# Substitutions in a nanobody against a FAS1 domain-containing protein

The target was a FAS1 domain-containing protein, possibly a single domain of it: MPTIVDIAVNNEGFSTLVAAVQAAGLVEALQSPGPFTVFAPNDAAFAKLPAGTVQTLVQNPPQLARILKFHVVAGKYTQDQLIALGTVDSLEGAPIPIDGPFDSDGSDGDGSFEVKNATVLAADIEADNGIIHVIDTVMLMG

The starting nanobody, numbered sequentially along its chain, was: QVQLVESGGGLVQAGGSLRLSCAASGSIFNAHFVGWYRQAPGKQRELVAAILGDGIIAYADSVKGRFTLSRDNAKNTVYLQMNSLKPEDTAVYYCNVFLKREYWGQGTQVTVSS

All structures and binding outcomes here were computed, not measured.

## Round 1: phenylalanine 33 to tyrosine

The binder's Phe33, in CDR1, packed against the target's helical residues Ala19, Gln22 and Ala23. With tyrosine there, the nanobody was predicted to bind far more loosely. No reliable complex emerged, perhaps because the added hydroxyl fitted poorly against the alanines. The starting design remained the parent.

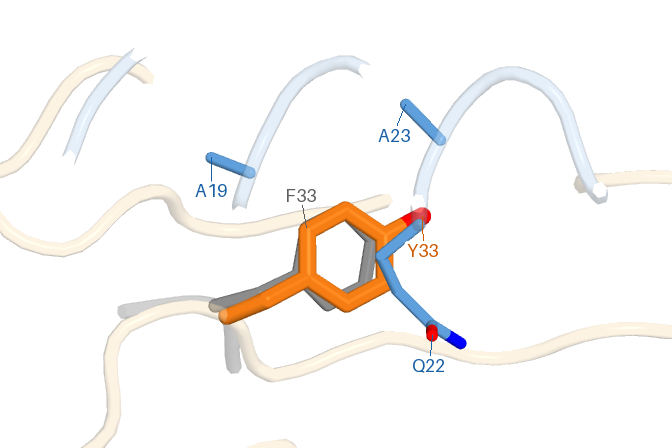
Phenylalanine 33 to tyrosine beside target Ala19, Gln22 and Ala23, with the old side chain gray, the new one orange and target residues blue. Only one of the repeated predictions is pictured each time, with dashes for its possible hydrogen bonds; only those that persist from model to model count as bonds in the text.

## Round 2: phenylalanine 98 to leucine

In CDR3, Phe98 lay against target Val9, Val18, Gln22 and Val27. Introducing leucine was an improvement for predicted binding. Leu98 touched only Val9 and Val18, suggesting that a compact aliphatic fit against these valines mattered more than the ring's wider reach. This variant became the parent.

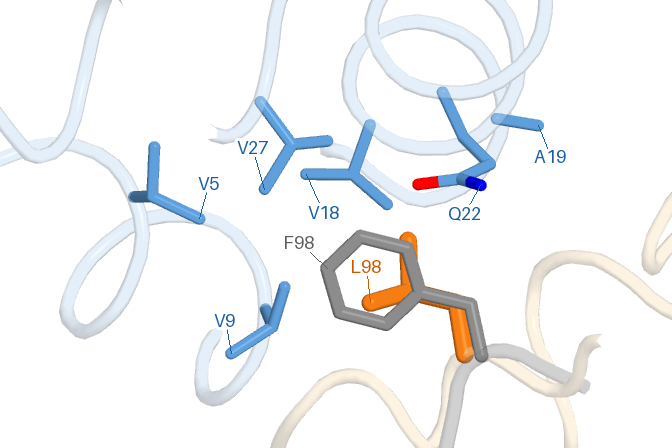
Phenylalanine 98 to leucine among target Val5, Val9, Val18, Ala19, Gln22 and Val27.

## Round 3: leucine 99 to phenylalanine

The neighboring Leu99 only grazed target Val9. Phenylalanine left the nanobody a weaker predicted binder. The ring made the same marginal contact, so the contacts did not explain the decline. Leu99 stayed.

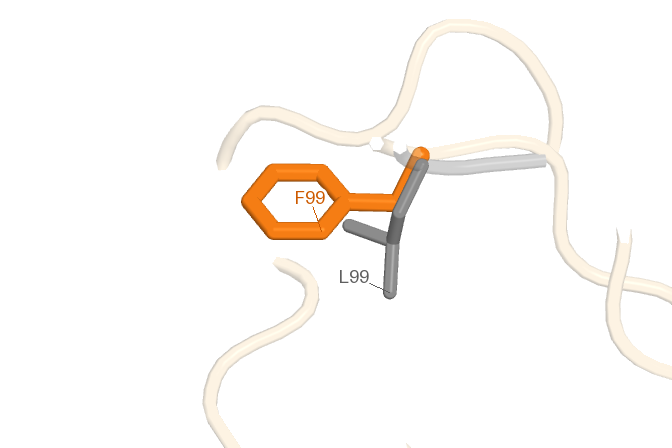
Leucine 99 to phenylalanine, with no target residue near enough to draw.

## Round 4: leucine 52 to asparagine

Leu52, in CDR2, bridged target Ala19 and Val58. When asparagine was examined, modelled binding was greatly diminished. The binder found no dependable placement, plausibly because a polar amide was a poor partner for these nonpolar side chains. The parent was kept.

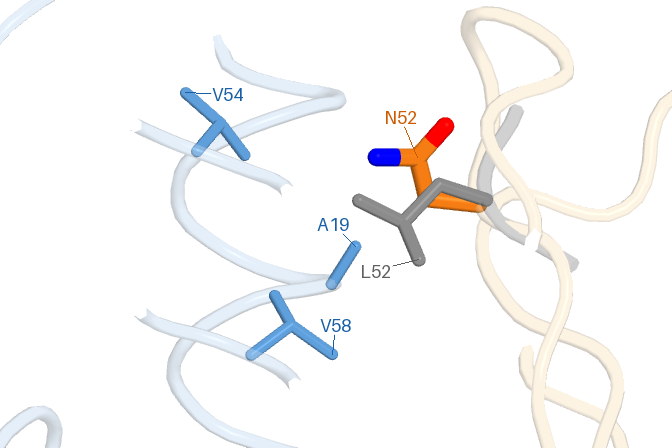
Leucine 52 to asparagine, laid onto the parent's pose, near target Ala19, Val54 and Val58.

## Round 5: leucine 52 to threonine

The same leucine, spanning target Ala19 and Val58, was next changed to threonine. With it, the design ranked below the parent in predicted binding. Thr52 reached Ala19 but not Val58, and its shorter, partly polar side chain probably filled the space less well. Leucine was retained.

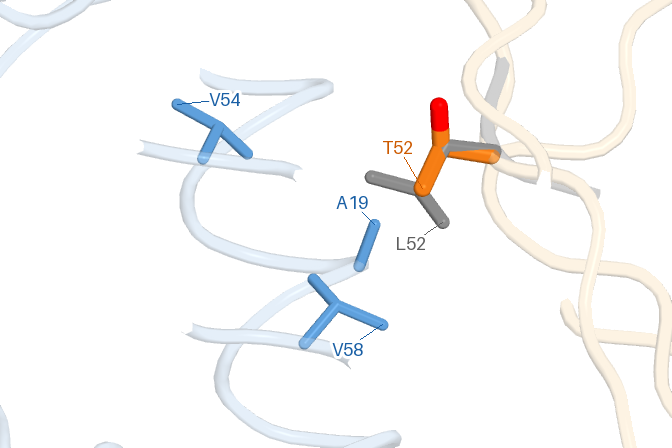
Leucine 52 to threonine near target Ala19, Val54 and Val58.

## Round 6: asparagine 96 to glycine

Asn96, in CDR3, formed a hydrogen bond with target Gln22. The glycine variant was expected to bind much less tightly than the parent and was dropped. Its position on the target was uncertain. Glycine removed the bonding side chain and may also have loosened the base of the loop.

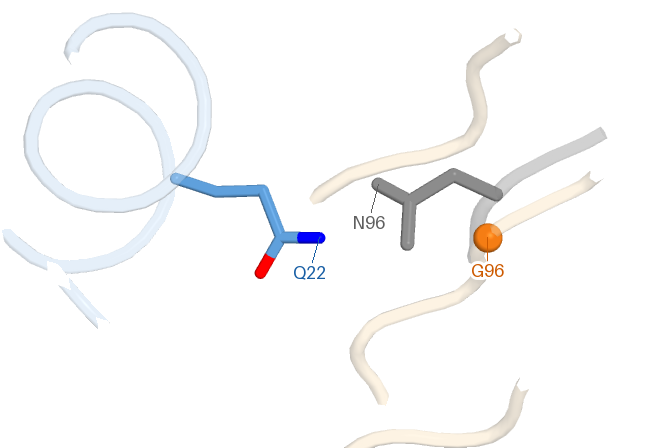
Asparagine 96 to glycine beside target Gln22.

## Round 7: phenylalanine 33 to histidine

Histidine replaced the ring that covered target Ala19, Gln22 and Ala23. This nanobody was predicted to bind far more loosely, and Phe33 stayed. As with tyrosine, no trustworthy complex formed, suggesting that this patch disfavored polar atoms even on an aromatic ring.

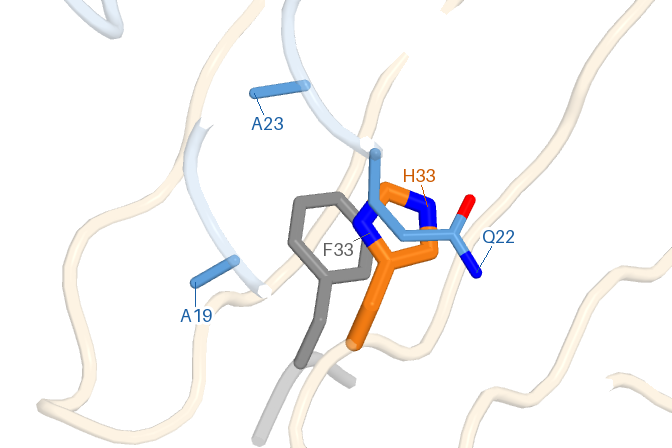
Phenylalanine 33 to histidine beside target Ala19, Gln22 and Ala23.

## Round 8: leucine 52 to valine

Valine shortened the side chain lying between target Ala19 and Val58. It was a setback for computed binding and was not adopted. Val52 still touched both residues, so the cost may have come from less snug packing.

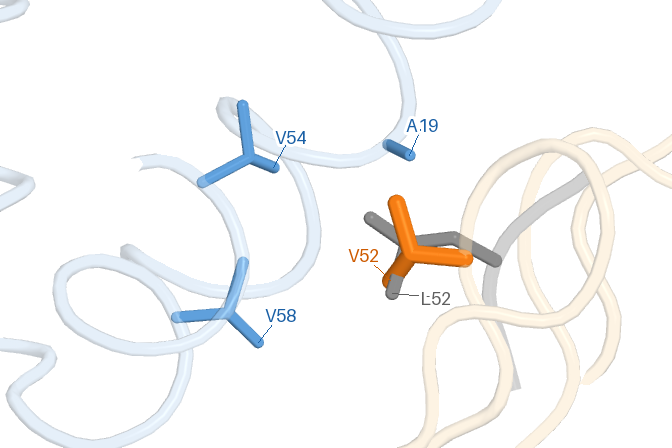
Leucine 52 to valine near target Ala19, Val54 and Val58.

## Round 9: isoleucine 56 to tyrosine

Ile56, in CDR2, rested on target Val54 and Gln55. Tyrosine left the design a much weaker predicted binder, and the parent stood. No convincing pose was obtained, possibly because the long ring could not sit against this helix as isoleucine had.

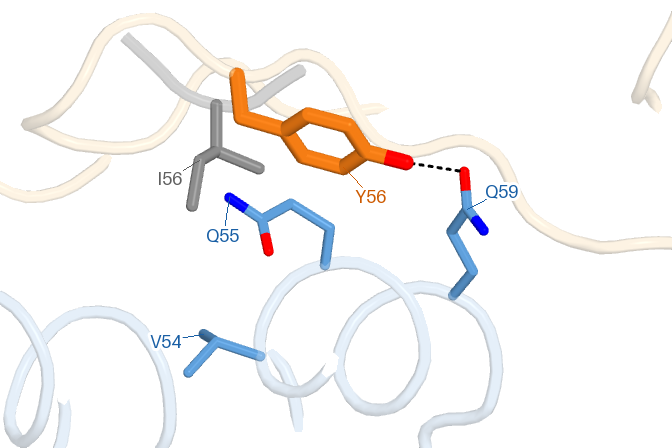
Isoleucine 56 to tyrosine near target Val54, Gln55 and Gln59.

## Round 10: leucine 98 to tryptophan

Tryptophan was examined in place of Leu98, which contacted target Val9 and Val18. Modelled binding was sharply diminished, so leucine stayed. The complex could not be placed reliably. Given that leucine had also outperformed phenylalanine, the site probably had limited room for bulk.

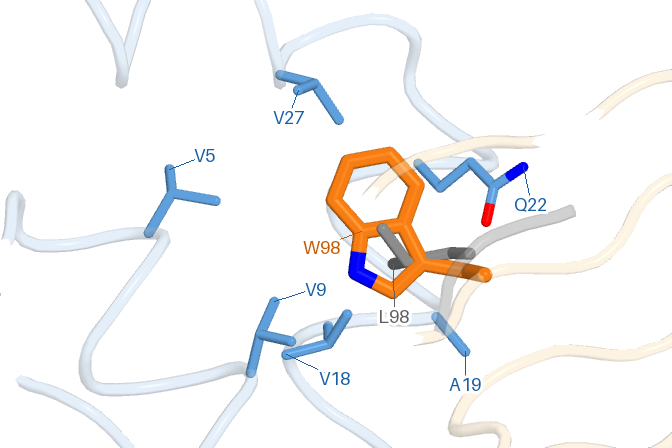
Leucine 98 to tryptophan among target Val5, Val9, Val18, Ala19, Gln22 and Val27.

## Round 11: histidine 32 to tyrosine

His32, in CDR1, hydrogen-bonded to target Ser15 and the backbone of Val9, and packed against Ser15, Val18 and, in the parent, Val9. With tyrosine, the design ranked far below the parent in predicted binding and was set aside. It had no well-defined pose, and the larger ring probably could not reproduce the bonding geometry of histidine's nitrogens.

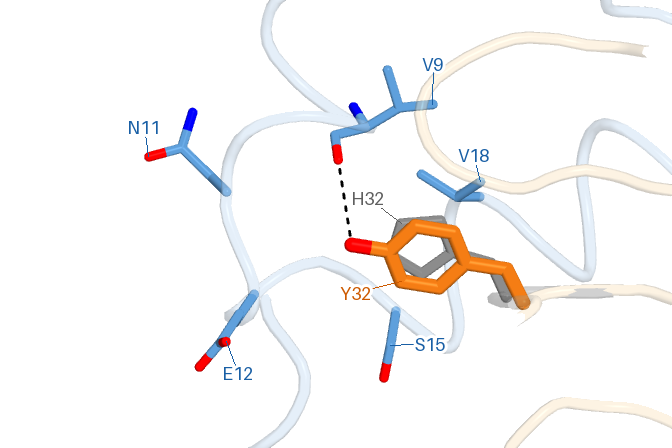
Histidine 32 to tyrosine near target Val9, Asn11, Glu12, Ser15 and Val18.

## Round 12: isoleucine 57 to glutamine

Ile57, in CDR2, engaged target Gln55 through a backbone hydrogen bond. The glutamine variant was expected to bind more tightly than the parent. The bond was unchanged, so the contacts did not account for the gain, although a polar side chain may have suited a position facing away from the target. This became the new parent, carrying Gln57 and Leu98.

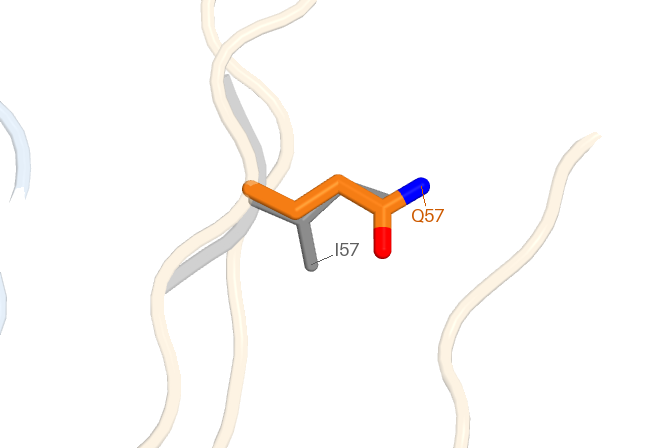
Isoleucine 57 to glutamine, with no target residue near enough to draw.

## Round 13: leucine 98 to phenylalanine

Leu98, packed against target Val9 and Val18, was returned to the original phenylalanine. The nanobody was predicted to bind more loosely. The ring regained target Gln22 and Val27, but the binder's His32 lost its packing against Val9, hinting that the extra bulk disturbed a neighbor's fit. Leucine was kept.

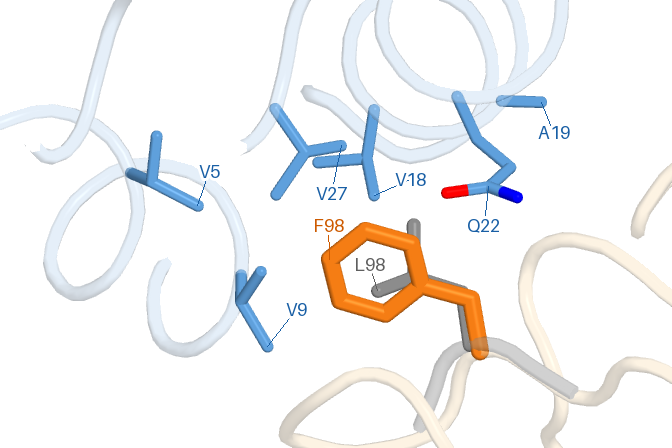
Leucine 98 to phenylalanine among target Val5, Val9, Val18, Ala19, Gln22 and Val27.

## Round 14: tyrosine 59 to tryptophan

The backbone of the binder's Tyr59, in CDR2, hydrogen-bonded to target Gln59. Introducing tryptophan was a large setback for computed binding, and the parent was unchanged. No credible complex resulted. Losing a backbone contact was not an obvious consequence of this substitution, so the side chain may have helped position the chain.

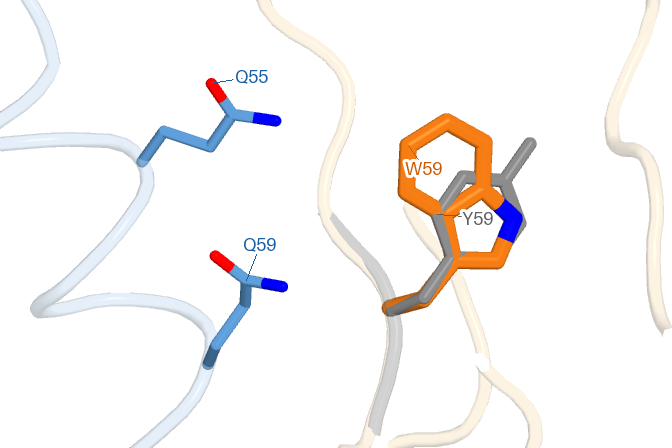
Tyrosine 59 to tryptophan near target Gln55 and Gln59.

## Round 15: phenylalanine 33 to threonine

Threonine replaced the ring lying over target Ala19, Gln22 and Ala23. It left the nanobody a far weaker predicted binder and was discarded. The pose was again unresolved, consistent with a need for a broad, wholly nonpolar side chain here.

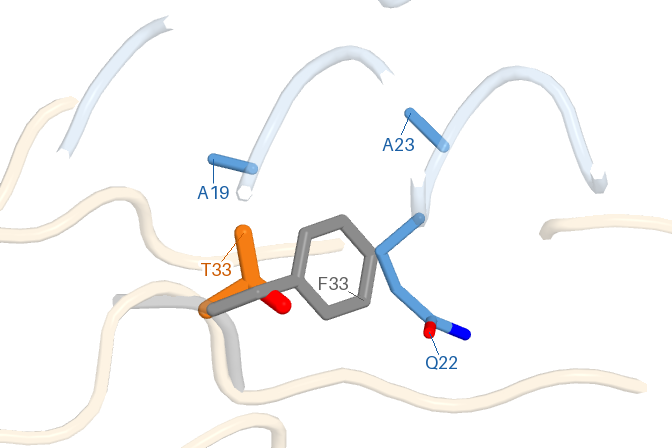
Phenylalanine 33 to threonine, laid onto the parent's pose, beside target Ala19, Gln22 and Ala23.

## Round 16: leucine 52 to isoleucine

Leu52, between target Ala19 and Val58, was exchanged for its isomer. Modelled binding was greatly diminished, and leucine remained. Ile52 kept both contacts, which left the size of the loss unexplained. Like threonine and valine, isoleucine branches next to the backbone, a shape that may have fitted poorly.

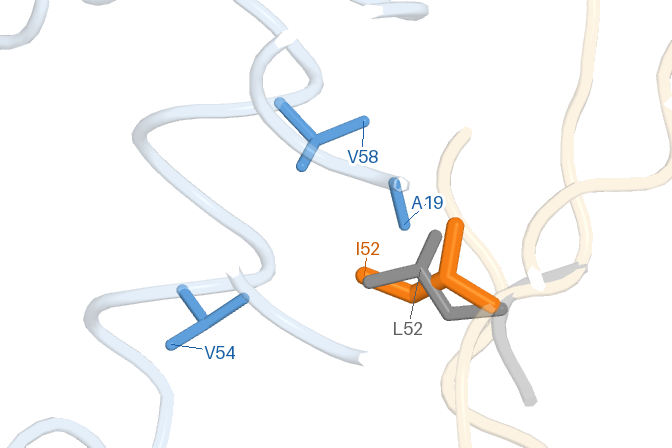
Leucine 52 to isoleucine near target Ala19, Val54 and Val58.

## Round 17: tyrosine 59 to serine

Serine replaced the binder's Tyr59, whose backbone bonded to target Gln59. With it, the design ranked far below the parent in predicted binding and was not carried forward. Ser59 lost the bond and only brushed Gln59, while the binder's Glu102 stopped packing against target Gln22. Tyrosine's particular shape may therefore have supported the wider binding arrangement.

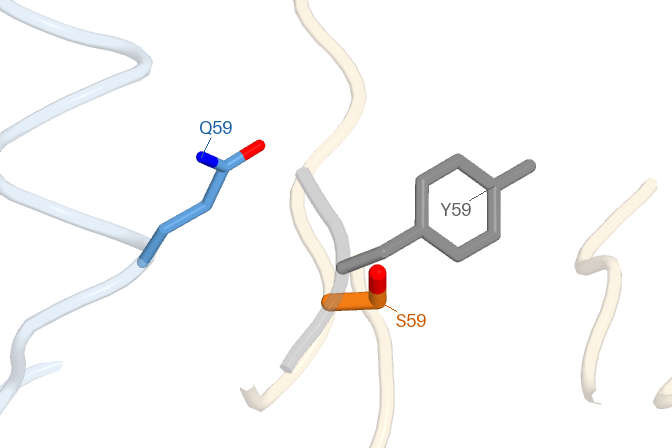
Tyrosine 59 to serine beside target Gln59.

## Round 18: glutamate 102 to glutamine

Glu102, in CDR3, both hydrogen-bonded to and packed against target Gln22. The glutamine variant was expected to bind less tightly, so the parent stood. Gln102 kept the bond but packed against target Val27 instead, and the binder's Leu98 lost contact with Val9. Removing the charge may have weakened the bond and shifted the loop.

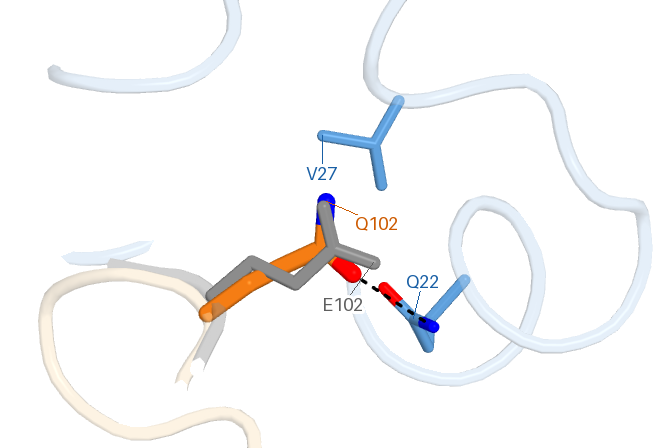
Glutamate 102 to glutamine near target Gln22 and Val27.

## The final design and the target's preferences

The best design combined phenylalanine 98 to leucine with isoleucine 57 to glutamine: QVQLVESGGGLVQAGGSLRLSCAASGSIFNAHFVGWYRQAPGKQRELVAAILGDGIQAYADSVKGRFTLSRDNAKNTVYLQMNSLKPEDTAVYYCNVLLKREYWGQGTQVTVSS

It was predicted to bind better than the starting nanobody, with a moderately confident interface.

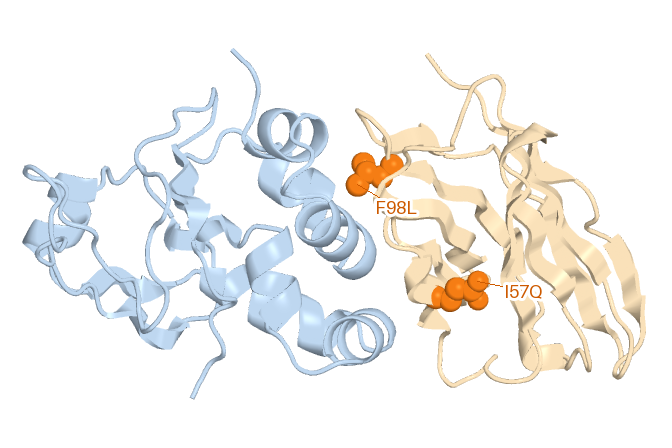
The final complex, with the target pale blue, the binder pale orange and the side chains that differ from the start as orange spheres.

The predictions favored closely fitted nonpolar side chains on the target's helices: Phe33 over Ala19, Gln22 and Ala23, Leu52 between Ala19 and Val58, Ile56 on Val54 and Gln55, and Leu98 against Val9 and Val18.

They also favored keeping the polar anchors. His32 bonded to target Ser15 and the Val9 backbone, while Asn96, Glu102 and the untested framework residue Tyr37 converged on target Gln22. The backbones of binder residues 57 and 59 held target Gln55 and Gln59, with glutamine preferred at 57 and tyrosine at 59.

The changes to avoid, according to the predictions, were polar side chains at binder position 33, even close relatives of leucine at 52, aromatic bulk at 56, 98 or 99, and disruption of the anchors. Additional contacts alone did not signal better predicted binding, and fit appeared to matter more.